Designing a nanobody against a phosphopantetheine attachment site

The target is a phosphopantetheine attachment site from Eubacteriales: MEKQSIIDILTDVKDGIDYENEKNLIDDELLDSFDVVAIVGELDETFDIEITMDDMIPENFNSVDAICALVQKLQEA

The starting nanobody, numbered sequentially along its chain, is: QGQLVESGGGLVQPGGSLRLSCADAGSTRLIIFMGWYRQAPGKERELVARILVFGIIEYADFVKGRFTISRDNAKSTLYLQMNSLKPEDTAMYYCAKTVLKSRGGSPEYWGQGTRVTVSA

Co-folded model of the target and the binder:
Amino acid sequence: MEKQSIIDILTDVKDGIDYENEKNLIDDELLDSFDVVAIVGELDETFDIEITMDDMIPENFNSVDAICALVQKLQEA
Amino acid sequence: QGQLVESGGGLVQPGGSLRLSCADAGSTRLIIFMGWYRQAPGKERELVARILVFGIIEYADFVKGRFTISRDNAKSTLYLQMNSLKPEDTAMYYCAKTVLKSRGGSPEYWGQGTRVTVSA
Repeated sequence: MEKQSIIDILTDVKDGIDYENEKNLIDDELLDSFDVVAIVGELDETFDIEITMDDMIPENFNSVDAICALVQKLQEA
Repeated sequence: QGQLVESGGGLVQPGGSLRLSCADAGSTRLIIFMGWYRQAPGKERELVARILVFGIIEYADFVKGRFTISRDNAKSTLYLQMNSLKPEDTAMYYCAKTVLKSRGGSPEYWGQGTRVTVSA
């Protein structure tokens, strides 16, 4: 499933976070700016999408579910 | 690499204002941070202000309250509104960015600079 693939990507960039249950990844500063850029690079490559600066808002990255929704939206574009 | 082109510098009296612009003609993807740095004669280049991902803004202590940084993503243009200018603000002002995924804190790409002179 895409969700598990996304969790695997997140874990590879930064270990030790309960991604399944966390809802404030950005707002609680669990991921910093460099972590997010690395994650975006892996998402772009893995799902053949193009995340842009306009997509870089906390509501798109605060949870695994939000990241999944962003990826799905960009795949349908 | 993308071309950073600064404009808006000039000569201004103390207390005056200037608005600097930086056009980024290169890639628009994956900017870790983009900002303004300055270098006065005989001094090291120093951070003035920068914007990170998610719109996080950082100002140097000496400019907080007088300068405002902003970015127009549609135009790929970074701005620095400078108010209440002082003679000590006289410097070459540079636009700079980092787009690599490394944990480096220093900018990788620099413009040629625009001169700001504040004198009576």

All structures and binding changes here are a model's predictions, not measurements.

1. Are leucine in place of the binder's Val53, leucine in place of Thr98 and serine in place of Arg103 a downgrade from the start? Result: No, a predicted upgrade, which becomes the running best. The start has no reliable placement on the target. Now Leu53 in CDR2 lies against target Ser33, Val36 and Met56, with a backbone hydrogen bond to Ser33. In CDR3, Leu98 grazes target Phe34 and Ser103 makes no lasting contact. Leu53's longer nonpolar side chain plausibly helps, though it is not tested alone.

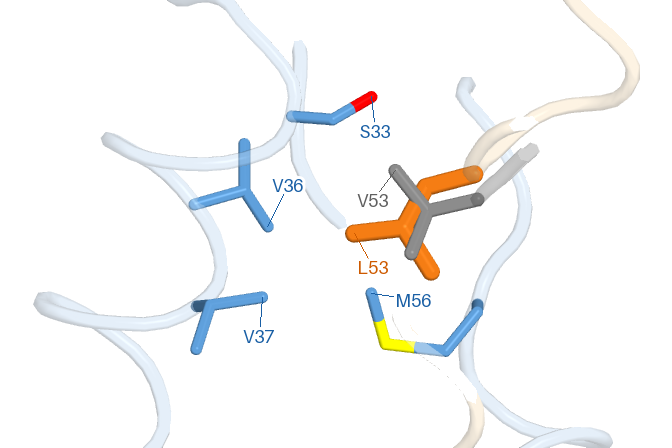
Leucine (orange) in place of binder Val53 (gray), with target Ser33, Val36, Val37 and Met56 (blue). In every panel, a dashed line is a polar contact in that particular model; only those that persist from model to model count as bonds in the text.

2. Do phenylalanine in place of Leu30 and valine in place of Phe54 hurt the binder? Result: Yes, they hurt predicted binding badly and are dropped. Leu30 in CDR1 rests on target Met53 and Met56, while Phe54 in CDR2 sits among target Ile26, Val36, Met56, Ile57, Pro58 and Phe61. The variant cannot be placed reliably. Both replacements are hydrophobic, which suggests that size and shape matter too.

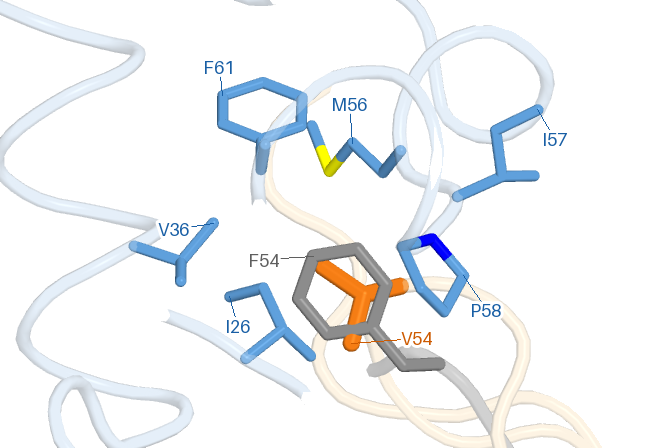
Valine in place of binder Phe54, with target Ile26, Val36, Met56, Ile57, Pro58 and Phe61.

3. Does isoleucine in place of the binder's Met34 leave binding intact? Result: No, it impairs predicted binding, so methionine stays. This CDR1 residue has no lasting target contact, yet the variant's placement becomes uncertain. The contacts do not explain why.

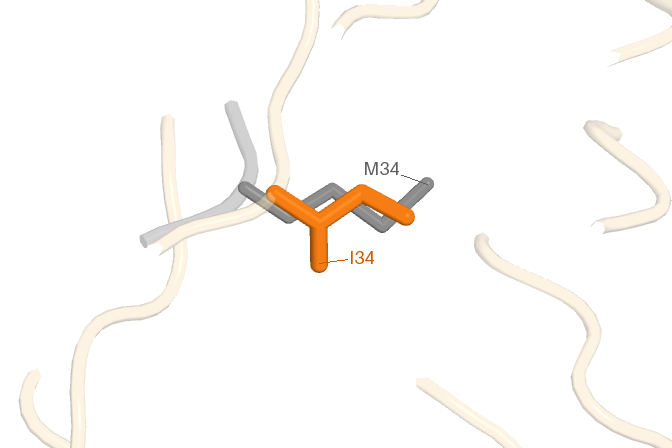
Isoleucine in place of binder Met34, with no target residue close enough to show.

4. Is it true that isoleucine in place of the binder's Leu30, lysine in place of Ile56 and glutamate in place of Pro107 leave binding unaffected? Result: No, predicted binding rises, and all three are kept. Ile30 retains target Met53 and Met56 and adds Ile51 and Thr52. In CDR2, Lys56 forms a salt bridge with target Glu29, where isoleucine has no partner. Position 107 in CDR3 stays out of contact. Broader packing and the charge pair may both contribute.

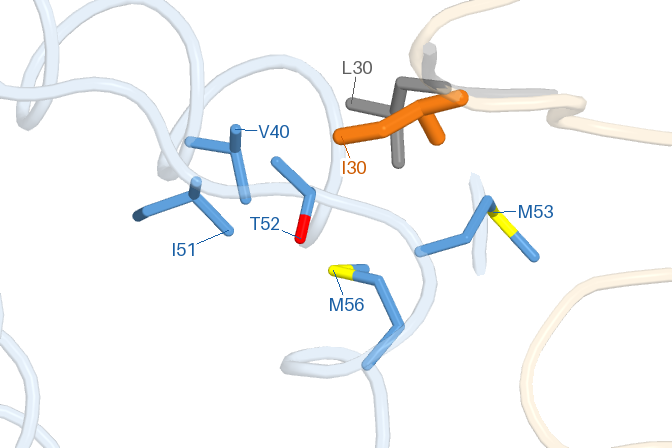
Isoleucine in place of binder Leu30, with target Val40, Ile51, Thr52, Met53 and Met56.

5. Is binding impaired by serine in place of the binder's Leu52, glutamate in place of Leu53 and asparagine in place of Ser102? Result: Yes, severely in the prediction, and the running best stands. Both CDR2 leucines touch target Ser33, and Leu53 also covers target Val36 and Met56, while Ser102 in CDR3 has no partner. No convincing complex forms after the mutations, perhaps because serine covers less surface and glutamate brings charge to a nonpolar patch.

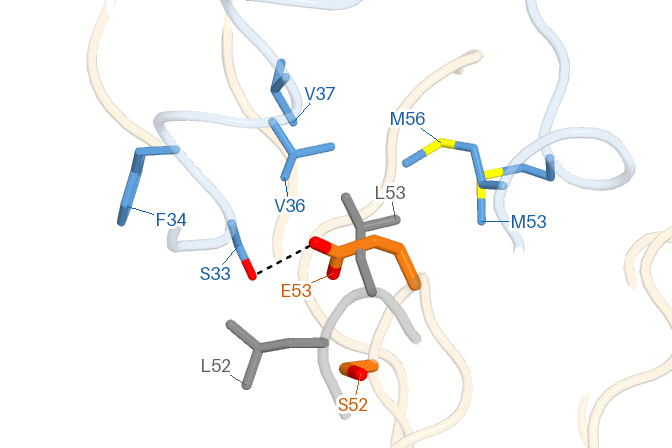
Glutamate and serine in place of binder Leu53 and Leu52, near target Ser33, Val36 and Met56.

6. Should valine in place of the binder's Phe33 and tyrosine in place of Leu98 count as a downgrade? Result: Yes, a large predicted downgrade, so neither is kept. Phe33 in CDR1 presses against target Phe34, which Leu98 brushes. The variant has no dependable placement. Losing an aromatic contact or crowding the site with tyrosine could be responsible.

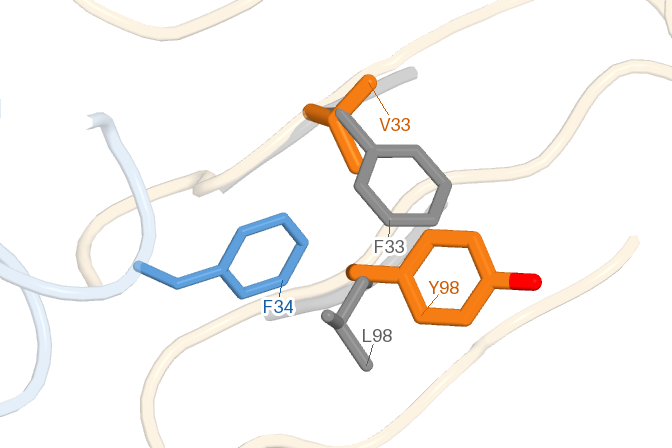
Valine and tyrosine in place of binder Phe33 and Leu98, with target Phe34.

7. Do methionines in place of Ile30 and Leu53 hurt the binder? Result: Yes, predicted binding suffers greatly, and both are discarded. The original residues meet target Met56 from different loops, each also covering its own patch, whereas the variant finds no clear fit. Methionine is nonpolar but unbranched and flexible, so at least one site seems to prefer a compact, branched shape.

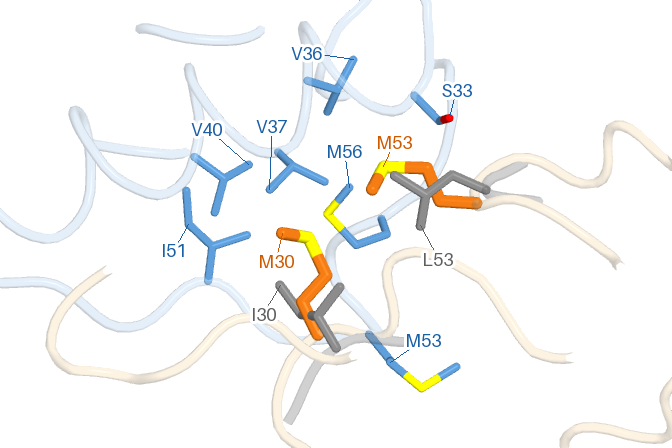
Methionines in place of binder Ile30 and Leu53, near target Ser33, Val36, Ile51, Met53 and Met56.

8. Do phenylalanine in place of the binder's Arg29 and glycine in place of Ser102 leave binding intact? Result: Yes, predicted binding is essentially untouched, and the running best stays. Arg29 in CDR1 forms a salt bridge with target Asp44, touches Glu50 and hydrogen bonds to the Ile51 backbone. Phe29 does none of this, and position 102 remains free. Arginine's contacts appear dispensable, as exposed polar contacts often are.

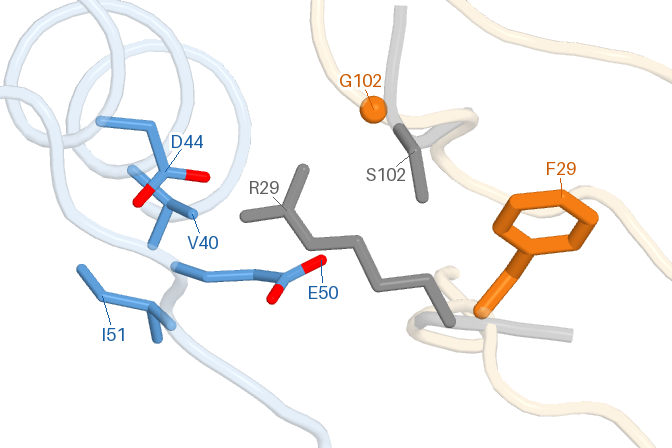
Phenylalanine and glycine in place of binder Arg29 and Ser102, with target Val40, Asp44, Glu50 and Ile51.

9. Is binding unaffected by phenylalanine in place of the binder's Leu98 and methionine in place of Leu100? Result: Yes, essentially unaffected as modelled, and neither is adopted. Position 98 loses its light touch on target Phe34, while position 100, also in CDR3, keeps target Val37 and adds Val40. These small changes may cancel or simply matter little.

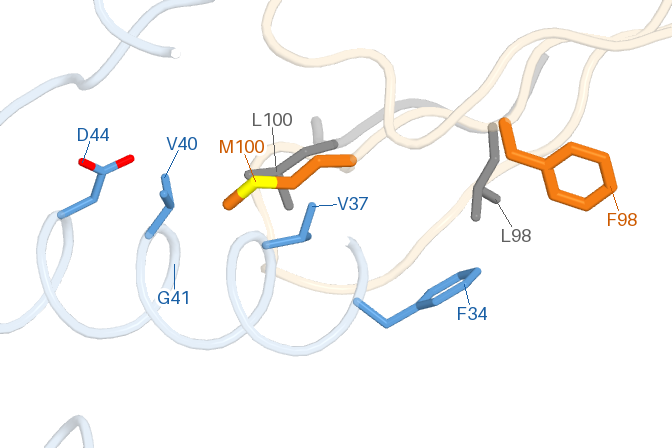
Methionine and phenylalanine in place of binder Leu100 and Leu98, near target Phe34, Val37 and Val40.

10. Is binding impaired by methionine in place of the binder's Ile31, serine in place of Leu52 and valine in place of Leu98? Result: Yes, predicted binding is heavily impaired, and none carries forward. Ile31 in CDR1 and Leu98 only skim target Met53 and Phe34 respectively, while Leu52 leans on target Ser33. The variant has no trustworthy placement. Serine at 52 also appears in round 5, making it a suspect, though an unproven one.

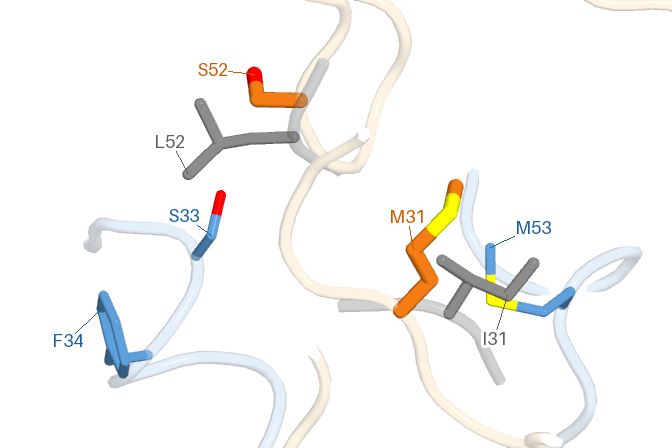
Serine and methionine in place of binder Leu52 and Ile31, with target Ser33, Phe34 and Met53.

11. Is lysine in place of the binder's Leu100 a downgrade? Result: No, a predicted upgrade and the new running best. Leucine touches only target Val37, whereas lysine lies along Val37 and Val40 and forms a salt bridge with Asp44. Methionine reaches both valines in round 9 with no net gain, so the charged tip probably matters. Meanwhile, binder Arg29 loses its bonds to target Asp44 and Ile51, and binder Thr28 gains a backbone-to-backbone hydrogen bond with target Met53.

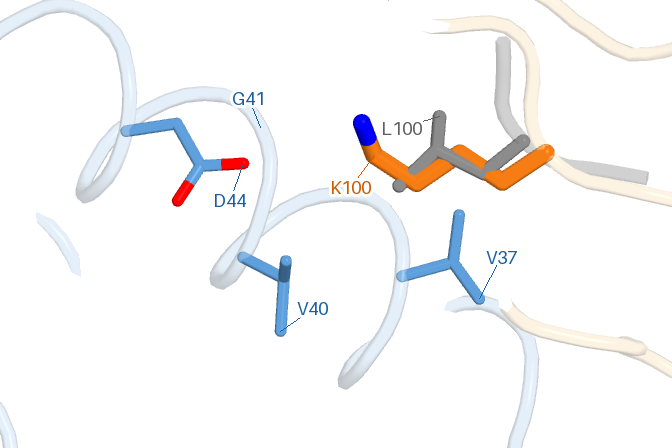
Lysine in place of binder Leu100, with target Val37, Val40, Gly41 and Asp44.

12. Do phenylalanine in place of Gly104 and leucine in place of Ser106 hurt the binder? Result: No, they help predicted binding, and both are kept. Neither original CDR3 residue holds a target contact. Now Phe104 lies over Gly41, Glu42 and Glu45 on a target helix, where glycine probably leaves room for the ring, and Leu106 grazes target Val37. Binder Ser103 gains a hydrogen bond to target Glu45, while Lys100 leaves target Val37.

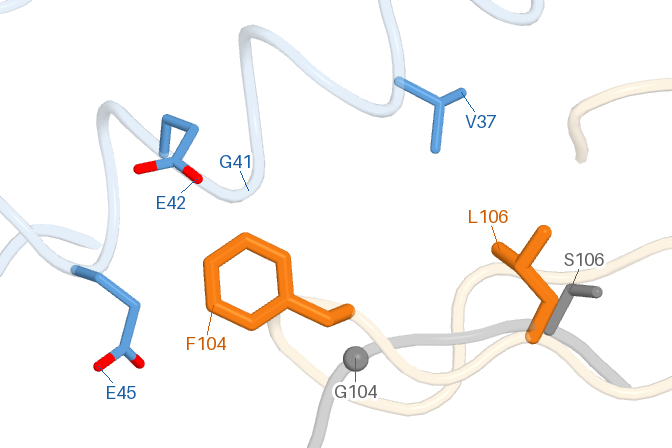
Phenylalanine and leucine in place of binder Gly104 and Ser106, with target Val37, Gly41, Glu42 and Glu45.

13. Do threonine in place of the binder's Ile31 and valine in place of Lys101 leave binding intact? Result: Yes, they even improve predicted binding and join the running best. Position 31 brushes target Met53 before and after, and position 101 in CDR3 has no lasting partner either way. The contacts leave this gain unexplained.

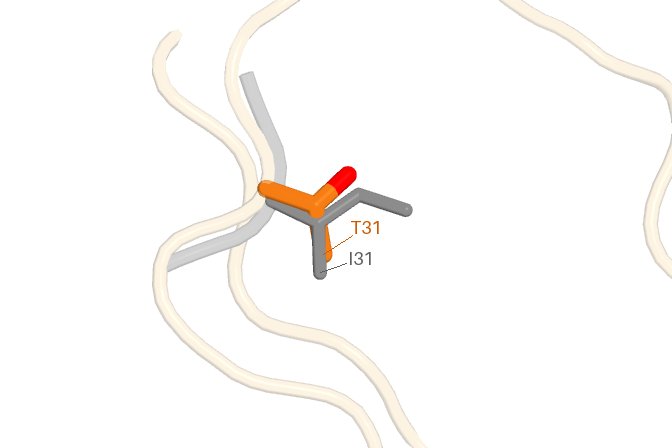
Threonine in place of binder Ile31, with no target residue close enough to show.

14. Is it true that glutamate in place of the binder's Ile30, asparagine in place of Leu53 and leucine in place of Phe54 leave binding unaffected? Result: No, predicted binding drops sharply, and all are rejected. Glu30 loses target Ile51, Thr52, Met53 and Met56, only grazing Val37. Asn53 hydrogen bonds to target Ser33 but loses Val36 and Met53, while Leu54 keeps phenylalanine's partners. The binder shifts, losing contacts at Thr28, Phe33 and Leu52 and gaining others at Ser27 and Arg29. The new contacts apparently cannot replace the lost nonpolar packing.

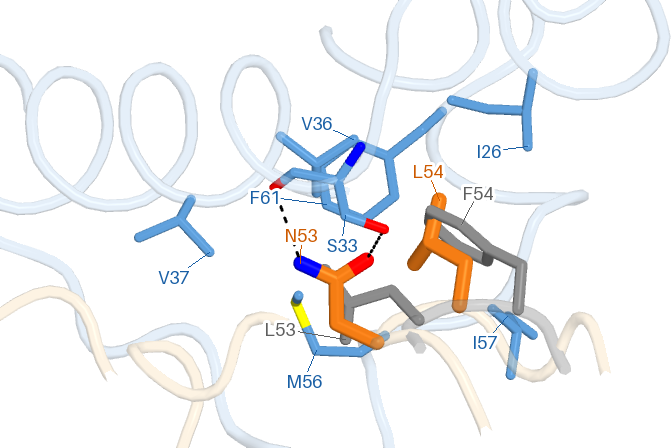
Leucine and asparagine in place of binder Phe54 and Leu53, near target Ile26, Ser33, Val36, Met56 and Phe61.

15. Is binding impaired by aspartate in place of the binder's Phe54, asparagine in place of Ser103 and arginine in place of Phe104? Result: Yes, greatly in the model, so the running best holds. The mutations remove both rings and the serine that bonds to target Glu45, and no reliable complex remains. Burying aspartate in Phe54's hydrophobic pocket is likely costly, although the CDR3 mutations may share the blame.

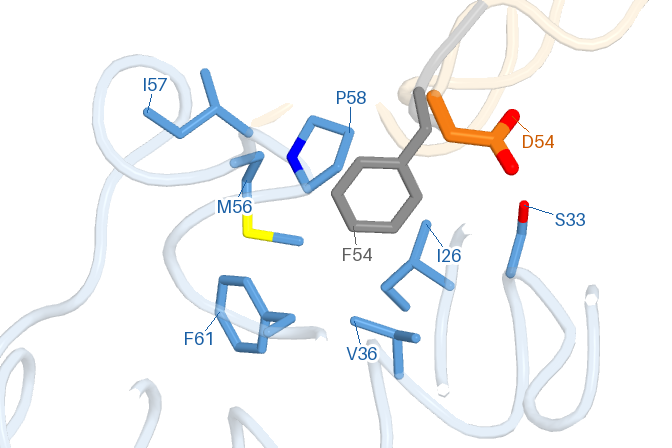
Aspartate in place of binder Phe54, overlaid on the earlier pose near target Ile26, Val36, Met56 and Phe61.

16. Should isoleucines in place of the binder's Leu98 and Leu106 be considered a downgrade? Result: Yes, a predicted downgrade, and both leucines stay. By now Leu98 rests against target Phe34, and Leu106 skims target Val37. Neither isoleucine keeps its contact, perhaps because branching nearer the backbone moves bulk away from the target.

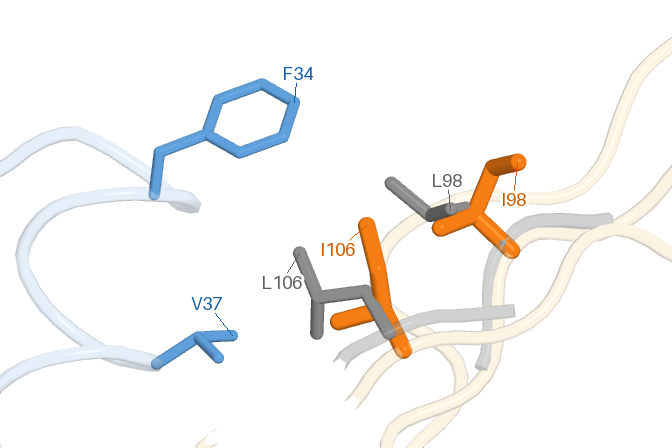
Isoleucines in place of binder Leu98 and Leu106, with target Phe34 and Val37.

17. Does tyrosine in place of Lys56 hurt the binder? Result: No, predicted binding is essentially unchanged, and lysine remains. Tyrosine gives up the salt bridge with target Glu29, but lies against that residue and hydrogen bonds to the backbone of target Ile26. The trade appears roughly even.

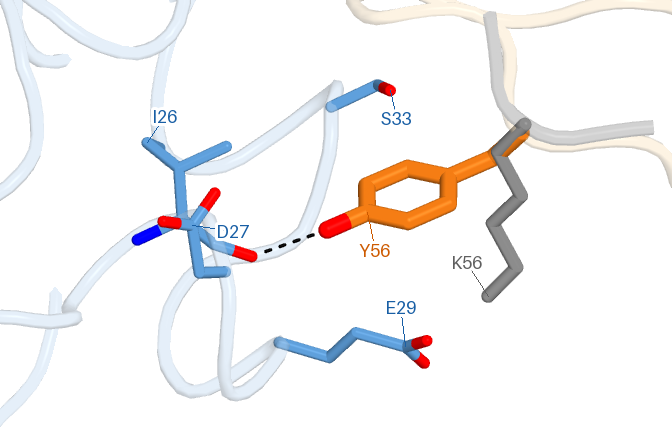
Tyrosine in place of binder Lys56, with target Ile26, Asp27, Glu29 and Ser33.

18. Do asparagine in place of the binder's Leu52, phenylalanine in place of Leu98 and lysine in place of Phe104 leave binding intact? Result: No, they strongly impair predicted binding and are dropped. Position 52 loosens on target Ser33, 98 loses target Phe34, and 104 leaves the helix despite the glutamates there. Binder Leu53 also loses its hydrogen bond to target Ser33, and Ser103 its packing against target Glu45. A complementary charge seems no substitute for the ring, though the three effects cannot be separated.

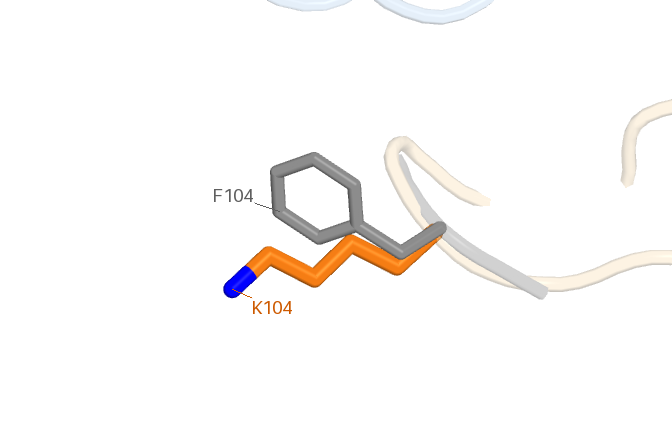
Lysine in place of binder Phe104, with the old binder overlaid on the new pose and no target residue close enough to show.

The best design overall, from round 13, is predicted to bind far better than the start: QGQLVESGGGLVQPGGSLRLSCADAGSTRITIFMGWYRQAPGKERELVARILLFGKIEYADFVKGRFTISRDNAKSTLYLQMNSLKPEDTAMYYCAKLVKVSSFGLEEYWGQGTRVTVSA

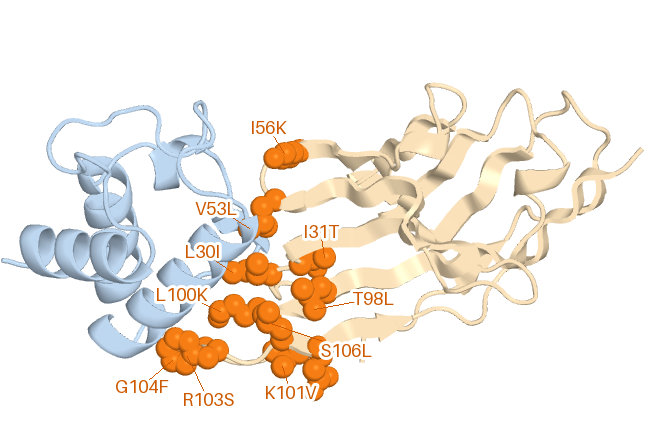
The final complex, with the target pale blue, the binder pale orange and side chains that differ from the start as orange spheres.

The predictions favor a closely fitted hydrophobic center. On the binder, that means branched aliphatic residues at 30 and 53: isoleucine against target Ile51, Thr52, Met53 and Met56, and leucine over target Ser33, Val36 and Met56. Binder Phe54 fills the pocket that includes target Ile26, Pro58 and Phe61. Binder Ile32, Phe33 and Leu98 gather around target Phe34, and binder Leu52 covers target Ser33.

Around that center, they favor binder Lys100 reaching target Asp44, a ring at 104 over target Gly41, and hydrogen bonds from binder Ser103 to target Glu45 and from the binder's Thr28 backbone to target Met53. Either lysine or tyrosine serves at 56, beside target Glu29.

They argue against polar or charged residues at binder positions 30 and 52 to 54, and against a positive charge replacing Phe104, although that evidence comes from combined mutations. Even swaps between nonpolar residues can lower predicted binding, including at binder Met34, which has no lasting contact with the target.